# Designing a nanobody against BPUM_0734

The target was the UPF0435 protein BPUM_0734 from Bacillus pumilus.

Target sequence: MSEQKAAEVNQLIEDISQKLNMLNIGVIKAEDFSPDKYEDIEFLHQMVMKKSSFSPSEMQAIASELKNLRK

Starting nanobody sequence: AVQLQASGGGFVQPGGSLRLSCAASGFTDDIYGIGWFRQAPGKEREFVSYIRWFDGKTYYADSVKGRFTISRDNSKNTVYLQMNSLRAEDTATYYCAKSGSFLPSRDPSSFGYWGQGTQVTVSS

Predicted structure:
């Protein structure tokens, strides 16, 4: 994956971390994923940015999905 | 309490059609997906179809592509499985299930809530 794509994916993860106030996912990086998982990360980002609020169970599900997508 | 109720099964001739419904209730968020699985006697549960709730994206097992269509009614929290061109090998108990994830999954172990099954029998 190109350096530009990796930087884009890192920004998507940072956006999710900031909006959900989840410091424990802010250490996850694009290199932790196979490139075929980037589409799922992009969907997670789109969904998180579109929603106005999240329950604790929704936040936990998002964090778990990101962690489970890693290599 | 989370509840899933599958209905619409029955007896049908090969080439016929049936429409299954899965009514879902007791959910407090909208991050999930609903899947259909089926199980014939003596076999493991087999993935049939899945719909991602957030955006409605659909997924199908290769064995049913082009014949089955999954859809939803957001106002009723209901998912439908339209089954056309039914074959004898489609005979099974059909289950709907809810995942705790908005990413697609074909693995039954990824689903935390299951409805009671509805029997579909395809026989001449």
């Amino acid at each position: 994956m190109s350096e530009q794509k990796a930087a884009e994916v890192n920004q998507l993860i940072e956006d999710i971390s900031q909006k959900l106030n989840m410091l424990n996912i802010g250490v996850i990086k694009a290199e932790d994923f196979s490139p075929d998982k980037y589409e799922d990360i992009e969907f997670l980002h789109q969904m998180v940015m579109k929603k106005s609020s999240f329950s604790p169970s929704e936040m936990q599900a998002i964090a778990s999905e990101l962690k489970n997508l890693r290599k | 309490a989370v509840q899933l109720q599958a209905s619409g099964g029955g007896f049908v001739q090969p080439g016929g059609s049936l429409r299954l419904s899965c009514a879902a209730s007791g959910f407090t968020d909208d991050i999930y997906g609903i899947g259909w699985f089926r199980q014939a006697p003596g076999k493991e549960r087999e993935f049939v179809s899945y719909i991602r709730w957030f955006d409605g994206k659909t997924y199908y097992a290769d064995s049913v592509k082009g014949r089955f269509t999954i859809s939803r009614d957001n106002s009723k929290n209901t998912v439908y499985l339209q089954m056309n061109s039914l074959r004898a090998e489609d005979t099974a108990t059909y289950y709907c299930a809810k995942s705790g994830s908005f990413l697609p999954s074909r693995d039954p172990s990824s689903f935390g809530y299951w409805g009671q099954g509805t029997q579909v029998t395809v026989s001449s």

All structures and binding effects described here were predicted by computation, and none was measured.

## Trial 1: Asp29Ser

The Asp29Ser mutant was predicted to bind about as well as the starting design, which remained the current lead. The swap removed a negative charge from the binder's CDR1 loop (numbering is sequential along each chain). Neither design could be placed reliably on the target.

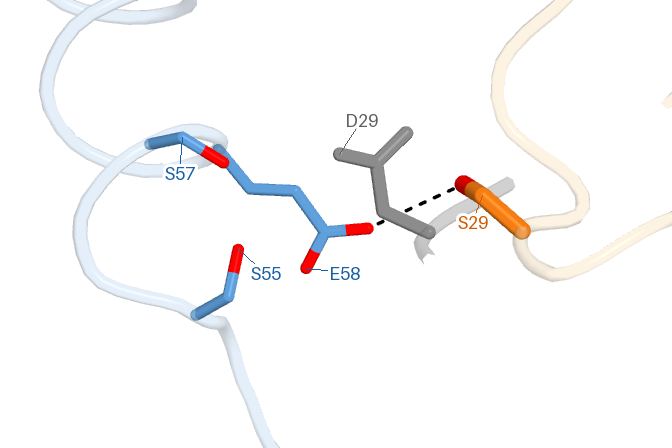
Asp29Ser, with the old side chain in gray, the new one in orange, and target Ser55, Ser57 and Glu58 in blue. Throughout, dashed lines are the polar contacts of just the one model drawn; the discussion ignores those that don't recur across predictions.

## Trial 2: Arg52Met

The Arg52Met variant was modelled to bind less tightly than the current lead. CDR2 lost a positive charge, which may have mattered, but with no dependable pose, no contact could explain the decline.

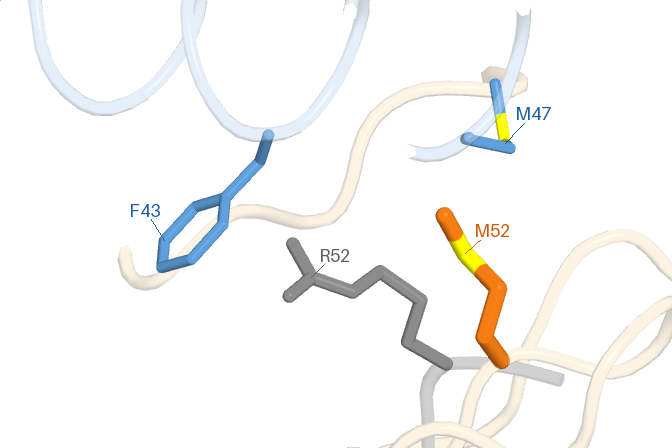
Arg52Met with target Phe43 and Met47.

## Trial 3: Arg52Ser/Leu103Arg

Arg52Ser/Leu103Arg slightly underperformed the current lead in the predictions. The pair removed an arginine from CDR2 and put one in place of a hydrophobic CDR3 residue. The binding geometry stayed uncertain, and the two effects could not be separated.

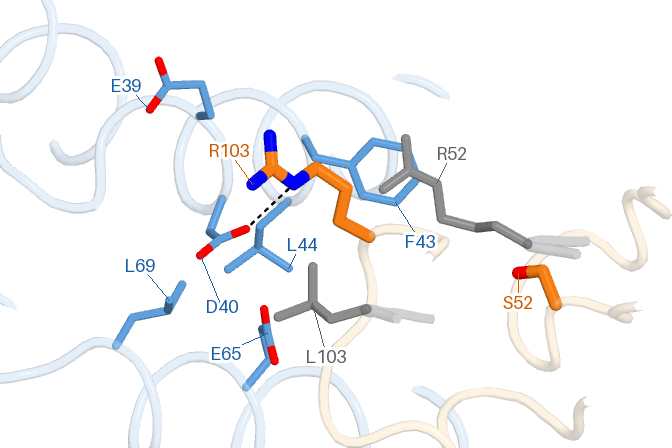
Arg52Ser/Leu103Arg with target Glu39, Asp40, Phe43, Leu44, Glu65 and Leu69.

## Trial 4: Asp29Gln/Arg52Ile

Asp29Gln/Arg52Ile seemed to hurt predicted binding. Both swaps replaced charged side chains with neutral ones, and again no trustworthy pose emerged. Every variant lacking binder Arg52 had so far fallen behind, suggesting that it was worth keeping.

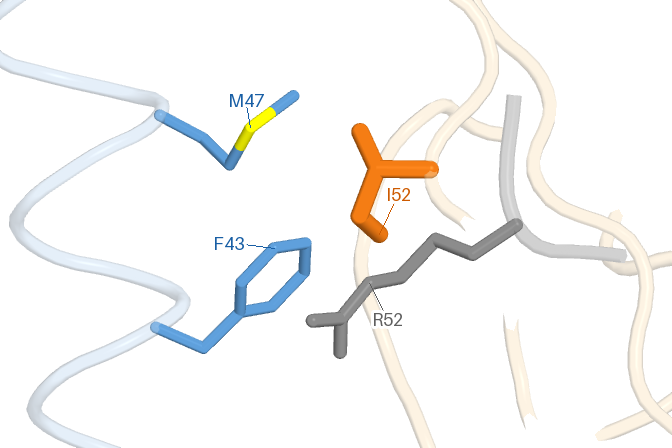
Arg52Ile with target Phe43 and Met47.

## Trial 5: Phe54Ile

After Phe54Ile, modelled binding moved neither up nor down to any real extent. A branched aliphatic side chain replaced an aromatic ring in CDR2. With the binder's placement unresolved, this said little about the position's needs.

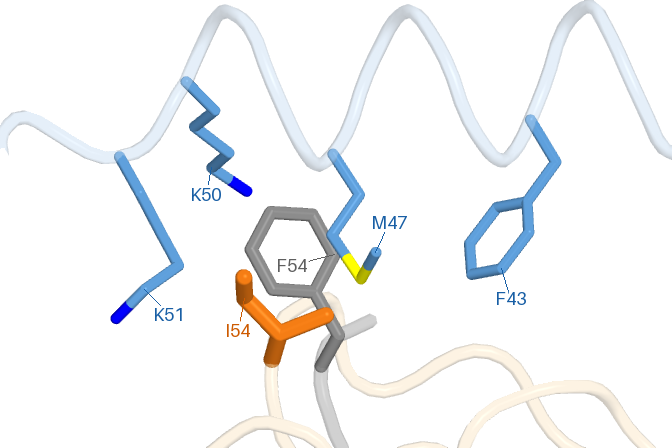
Phe54Ile with target Phe43, Met47, Lys50 and Lys51.

## Trial 6: Phe102Leu

In the calculations, Phe102Leu appeared to be neutral. A smaller hydrophobic residue in CDR3 did not settle the pose, and the starting design remained the current lead.

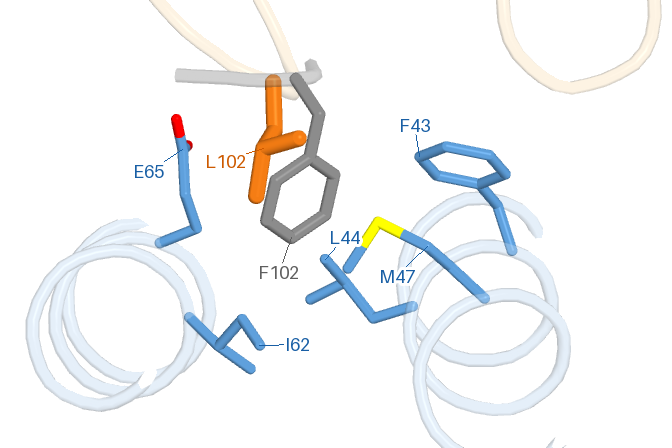
Phe102Leu with target Phe43, Leu44, Met47, Ile62 and Glu65.

## Trial 7: Ser101Arg/Phe102Ile

The Ser101Arg/Phe102Ile mutant was predicted to bind far more avidly and became the current lead. A credible pose now appeared, with CDR3 against a helical surface of the target. Binder Arg101 lay against target Glu65 and formed a salt bridge with it. Binder Ile102 nestled among target Met47, Ala61, Ile62 and Glu65, and made a backbone hydrogen bond to that glutamate.

A charge pair beside a well-fitted hydrophobic side chain plausibly anchored the loop, although neither swap could take the credit alone.

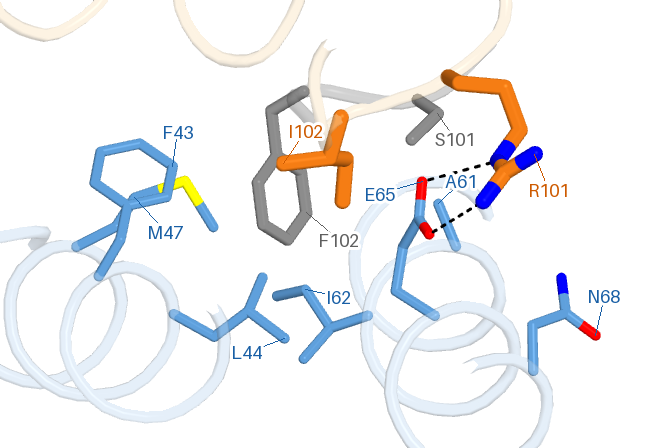
Ser101Arg/Phe102Ile with target Phe43, Leu44, Met47, Ala61, Ile62, Glu65 and Asn68.

## Trial 8: Ile34Met

The Ile34Met variant was computed to bind more tightly than the current lead and replaced it. Neither side chain at this CDR1 position kept contact with the target, so the contacts did not explain the gain. An indirect effect on loop shape was possible.

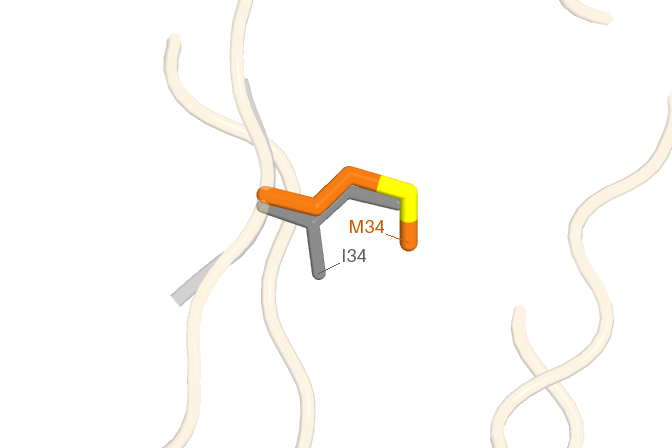
Ile34Met, with no target residue near enough to draw.

## Trial 9: Asp29Ser/Thr58Ala

Asp29Ser/Thr58Ala outperformed the current lead in predicted binding, and both swaps were kept. Binder Asp29 had only grazed target Glu58, whereas Ser29 rested against it and formed a hydrogen bond. Binder position 58, in CDR2, made no lasting contact before or after. Elsewhere, binder Tyr32 gained contact with target Ala61, and binder Ile102 with target Leu44.

A neutral hydroxyl probably suited the glutamate better than another negative charge. Asp29Ser alone had been neutral in trial 1, so either it needed an established pose or Thr58Ala contributed.

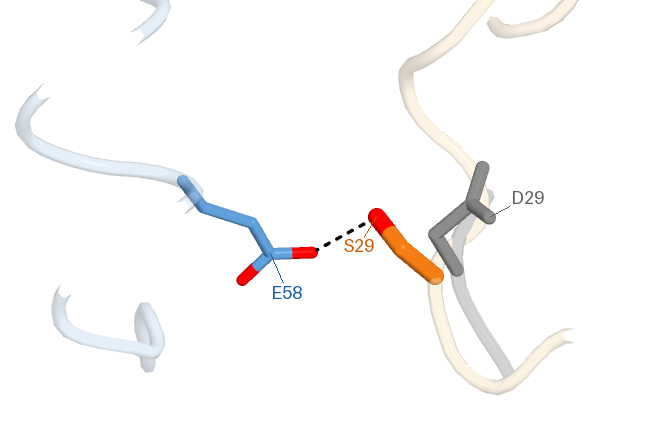
Asp29Ser with target Glu58.

## Trial 10: Arg52Ser/Arg101Thr

Arg52Ser/Arg101Thr seemed to hurt predicted binding badly and was discarded. Binder Thr101 scarcely reached target Glu65, and the salt bridge disappeared. Binder Ser52 still touched target Phe43, but that ring lost binder Phe54 and Asp55 as partners while gaining Ile102 and Pro104. Binder Tyr32 also left target Ala61. The lost charge pair and the shifted packing may both have contributed.

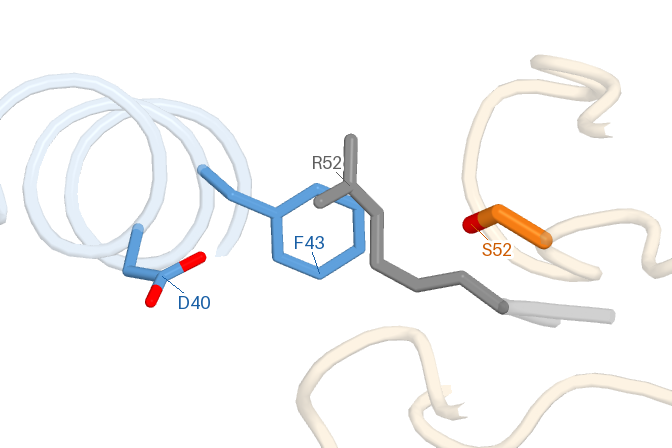
Arg52Ser with target Asp40 and Phe43.

## Trial 11: Arg52Trp/Phe54Val

After Arg52Trp/Phe54Val, modelled binding moved sharply downward, and the current lead stood. Binder Phe54 had spanned target Phe43, Met47, Lys50 and Lys51, whereas valine reached only Lys50, adding a backbone hydrogen bond there. Binder Trp52 kept contact with target Phe43, but binder Leu103 lost its backbone hydrogen bond to target Glu65 and its contact with Leu69. Valine was probably too small for this patch, and the bulky tryptophan may have disturbed CDR3.

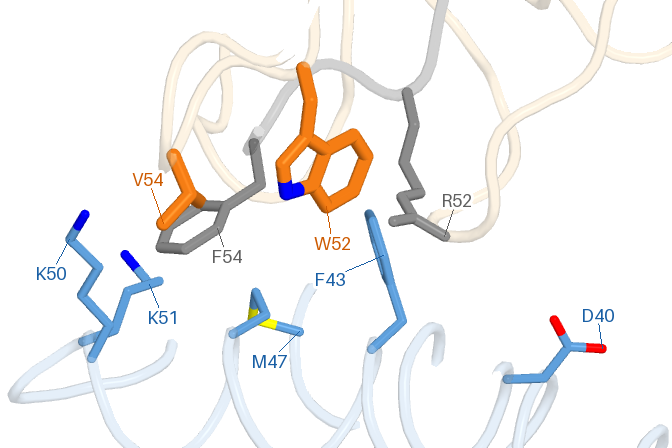
Arg52Trp/Phe54Val with target Asp40, Phe43, Met47, Lys50 and Lys51.

## Trial 12: Phe54Gln/Arg101Ala

The Phe54Gln/Arg101Ala mutant was expected to bind far less avidly than the current lead. Binder Gln54 still touched target Phe43 and Met47 and hydrogen-bonded to Lys50, but no longer reached Lys51. Binder Ala101 touched target Glu65 without a salt bridge, and binder Ser29 lost its hold on target Glu58. New contacts, including a salt bridge from binder Arg52 to target Glu39, apparently could not compensate.

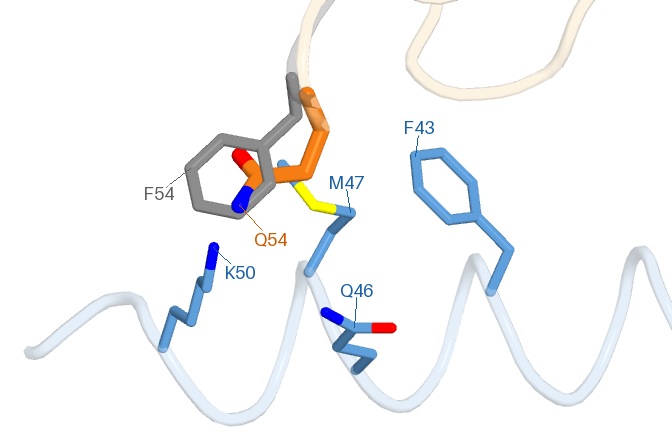
Phe54Gln, with the old binder laid onto the new pose, beside target Phe43, Gln46, Met47 and Lys50.

## Trial 13: Arg101Ser/Ile102Phe

The Arg101Ser/Ile102Phe variant was modelled to bind far less tightly than the current lead. Restoring the original CDR3 removed the arginine that paired with target Glu65 and the isoleucine that fitted beside it, and the pose became uncertain again. The other retained swaps evidently could not position the binder by themselves.

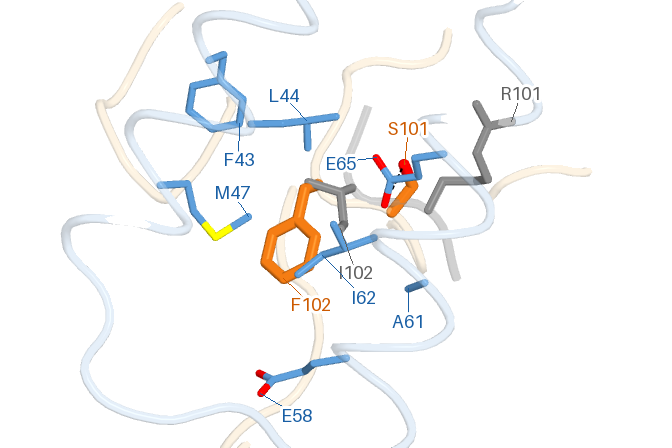
Arg101Ser/Ile102Phe with target Phe43, Leu44, Met47, Glu58, Ala61, Ile62 and Glu65.

## Trial 14: Gly100Lys

Gly100Lys slightly outperformed the current lead in the predictions and was carried forward. Neither residue at this CDR3 position made a stable target contact, and binder Ser29 lost its packing against target Glu58 while keeping the hydrogen bond. The contacts did not account for the small gain, though extra positive charge might have suited the site's acidic residues.

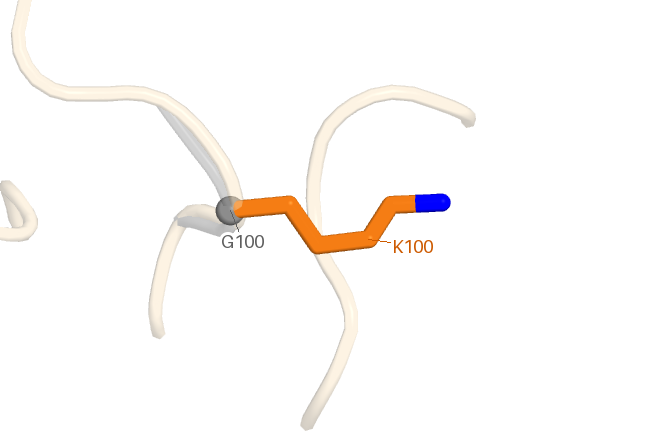
Gly100Lys, with no target residue near enough to draw.

## Trial 15: Arg101Tyr

Arg101Tyr seemed to hurt predicted binding and was not kept. Tyrosine still lay against target Glu65 but could not form the salt bridge, and renewed packing of binder Ser29 on target Glu58 did not make up the difference. This single swap isolated position 101 and suggested that contact without charge was not enough.

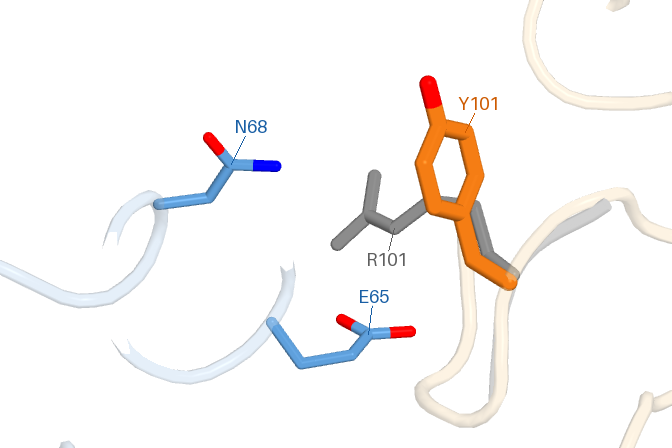
Arg101Tyr with target Glu65 and Asn68.

## Trial 16: Tyr32Pro/Asp107Ser

After Tyr32Pro/Asp107Ser, computed binding fell far below that of the current lead. Binder Tyr32, in CDR1, had hydrogen-bonded to the backbone of target Ser57 and leaned on Ala61, and proline did neither. Binder Lys57 also lost its salt bridge to target Glu39, and binder Ile102 its contact with target Leu44. Position 107, in CDR3, had no persistent target contact either way, making proline the likelier, though unproven, cause.

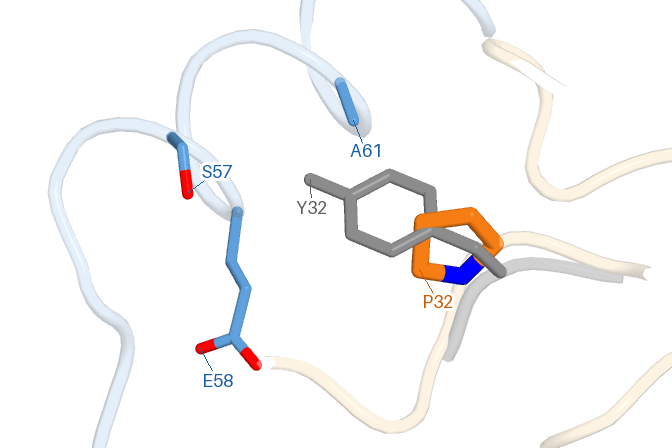
Tyr32Pro with target Ser57, Glu58 and Ala61.

## Trial 17: Arg101Lys/Asp107Ser

In the calculations, Arg101Lys/Asp107Ser appeared to compromise binding, and the current lead stood. Binder Lys101 kept the salt bridge to target Glu65 but lost arginine's packing against it. Binder Tyr32, Lys57 and Leu103 also lost interactions with target Ser57, Glu39 and Phe43, respectively. Arginine's broad guanidinium group may have offered more than charge, although binder Ser107, still without a steady contact, could have acted indirectly.

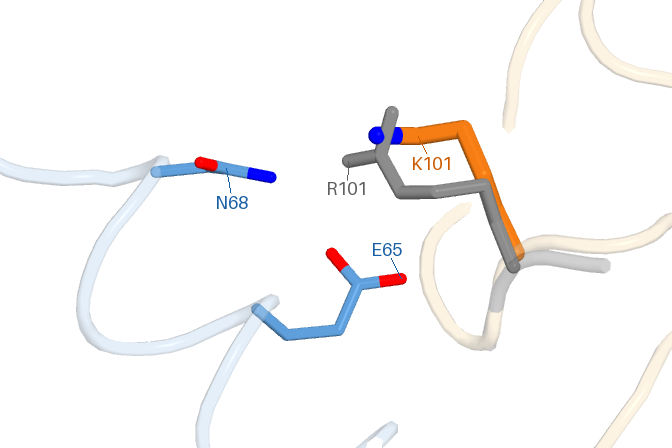
Arg101Lys with target Glu65 and Asn68.

## The final design and what the target favored

The best design came from trial 14 and carried Asp29Ser/Ile34Met/Thr58Ala/Gly100Lys/Ser101Arg/Phe102Ile. It was predicted to bind far better than the start, with a confidently modelled interface.

Final sequence: AVQLQASGGGFVQPGGSLRLSCAASGFTSDIYGMGWFRQAPGKEREFVSYIRWFDGKAYYADSVKGRFTISRDNSKNTVYLQMNSLRAEDTATYYCAKSKRILPSRDPSSFGYWGQGTQVTVSS

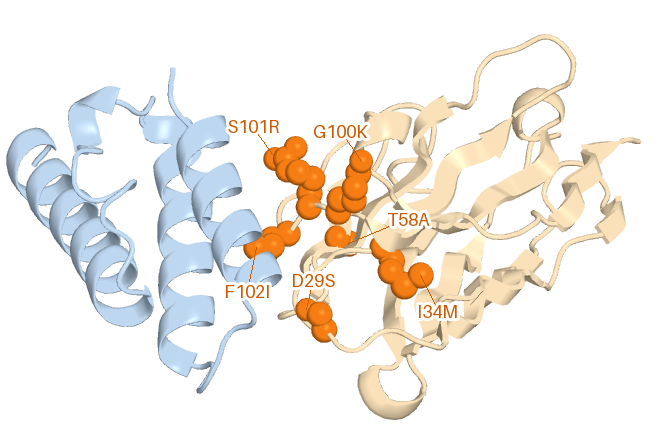
The whole final complex, with the target in pale blue, the binder in pale orange and the side chains that differ from the start as orange spheres.

The predictions favored a CDR3 built around target Glu65, with arginine at binder position 101 for charge and packing, and backbone hydrogen bonds from binder Ile102 and Leu103. Together, those two aliphatic side chains covered target Phe43, Leu44, Met47, Ala61, Ile62 and Leu69.

In CDR2, the favored design spread an aromatic Phe54 across target Phe43, Met47, Lys50 and Lys51, while binder Arg52 and Lys57 paired with target Asp40 and Glu39, respectively. In CDR1, it offered a small, neutral Ser29 to target Glu58 and a long, hydrogen-bonding Tyr32 to target Ser57 and Ala61.

The predictions argued against uncharged residues at binder position 101 and against replacing Arg52. Once a pose was established, they also disfavored variants with valine or glutamine at 54, proline at 32 or phenylalanine at 102, though each of those came with a second swap.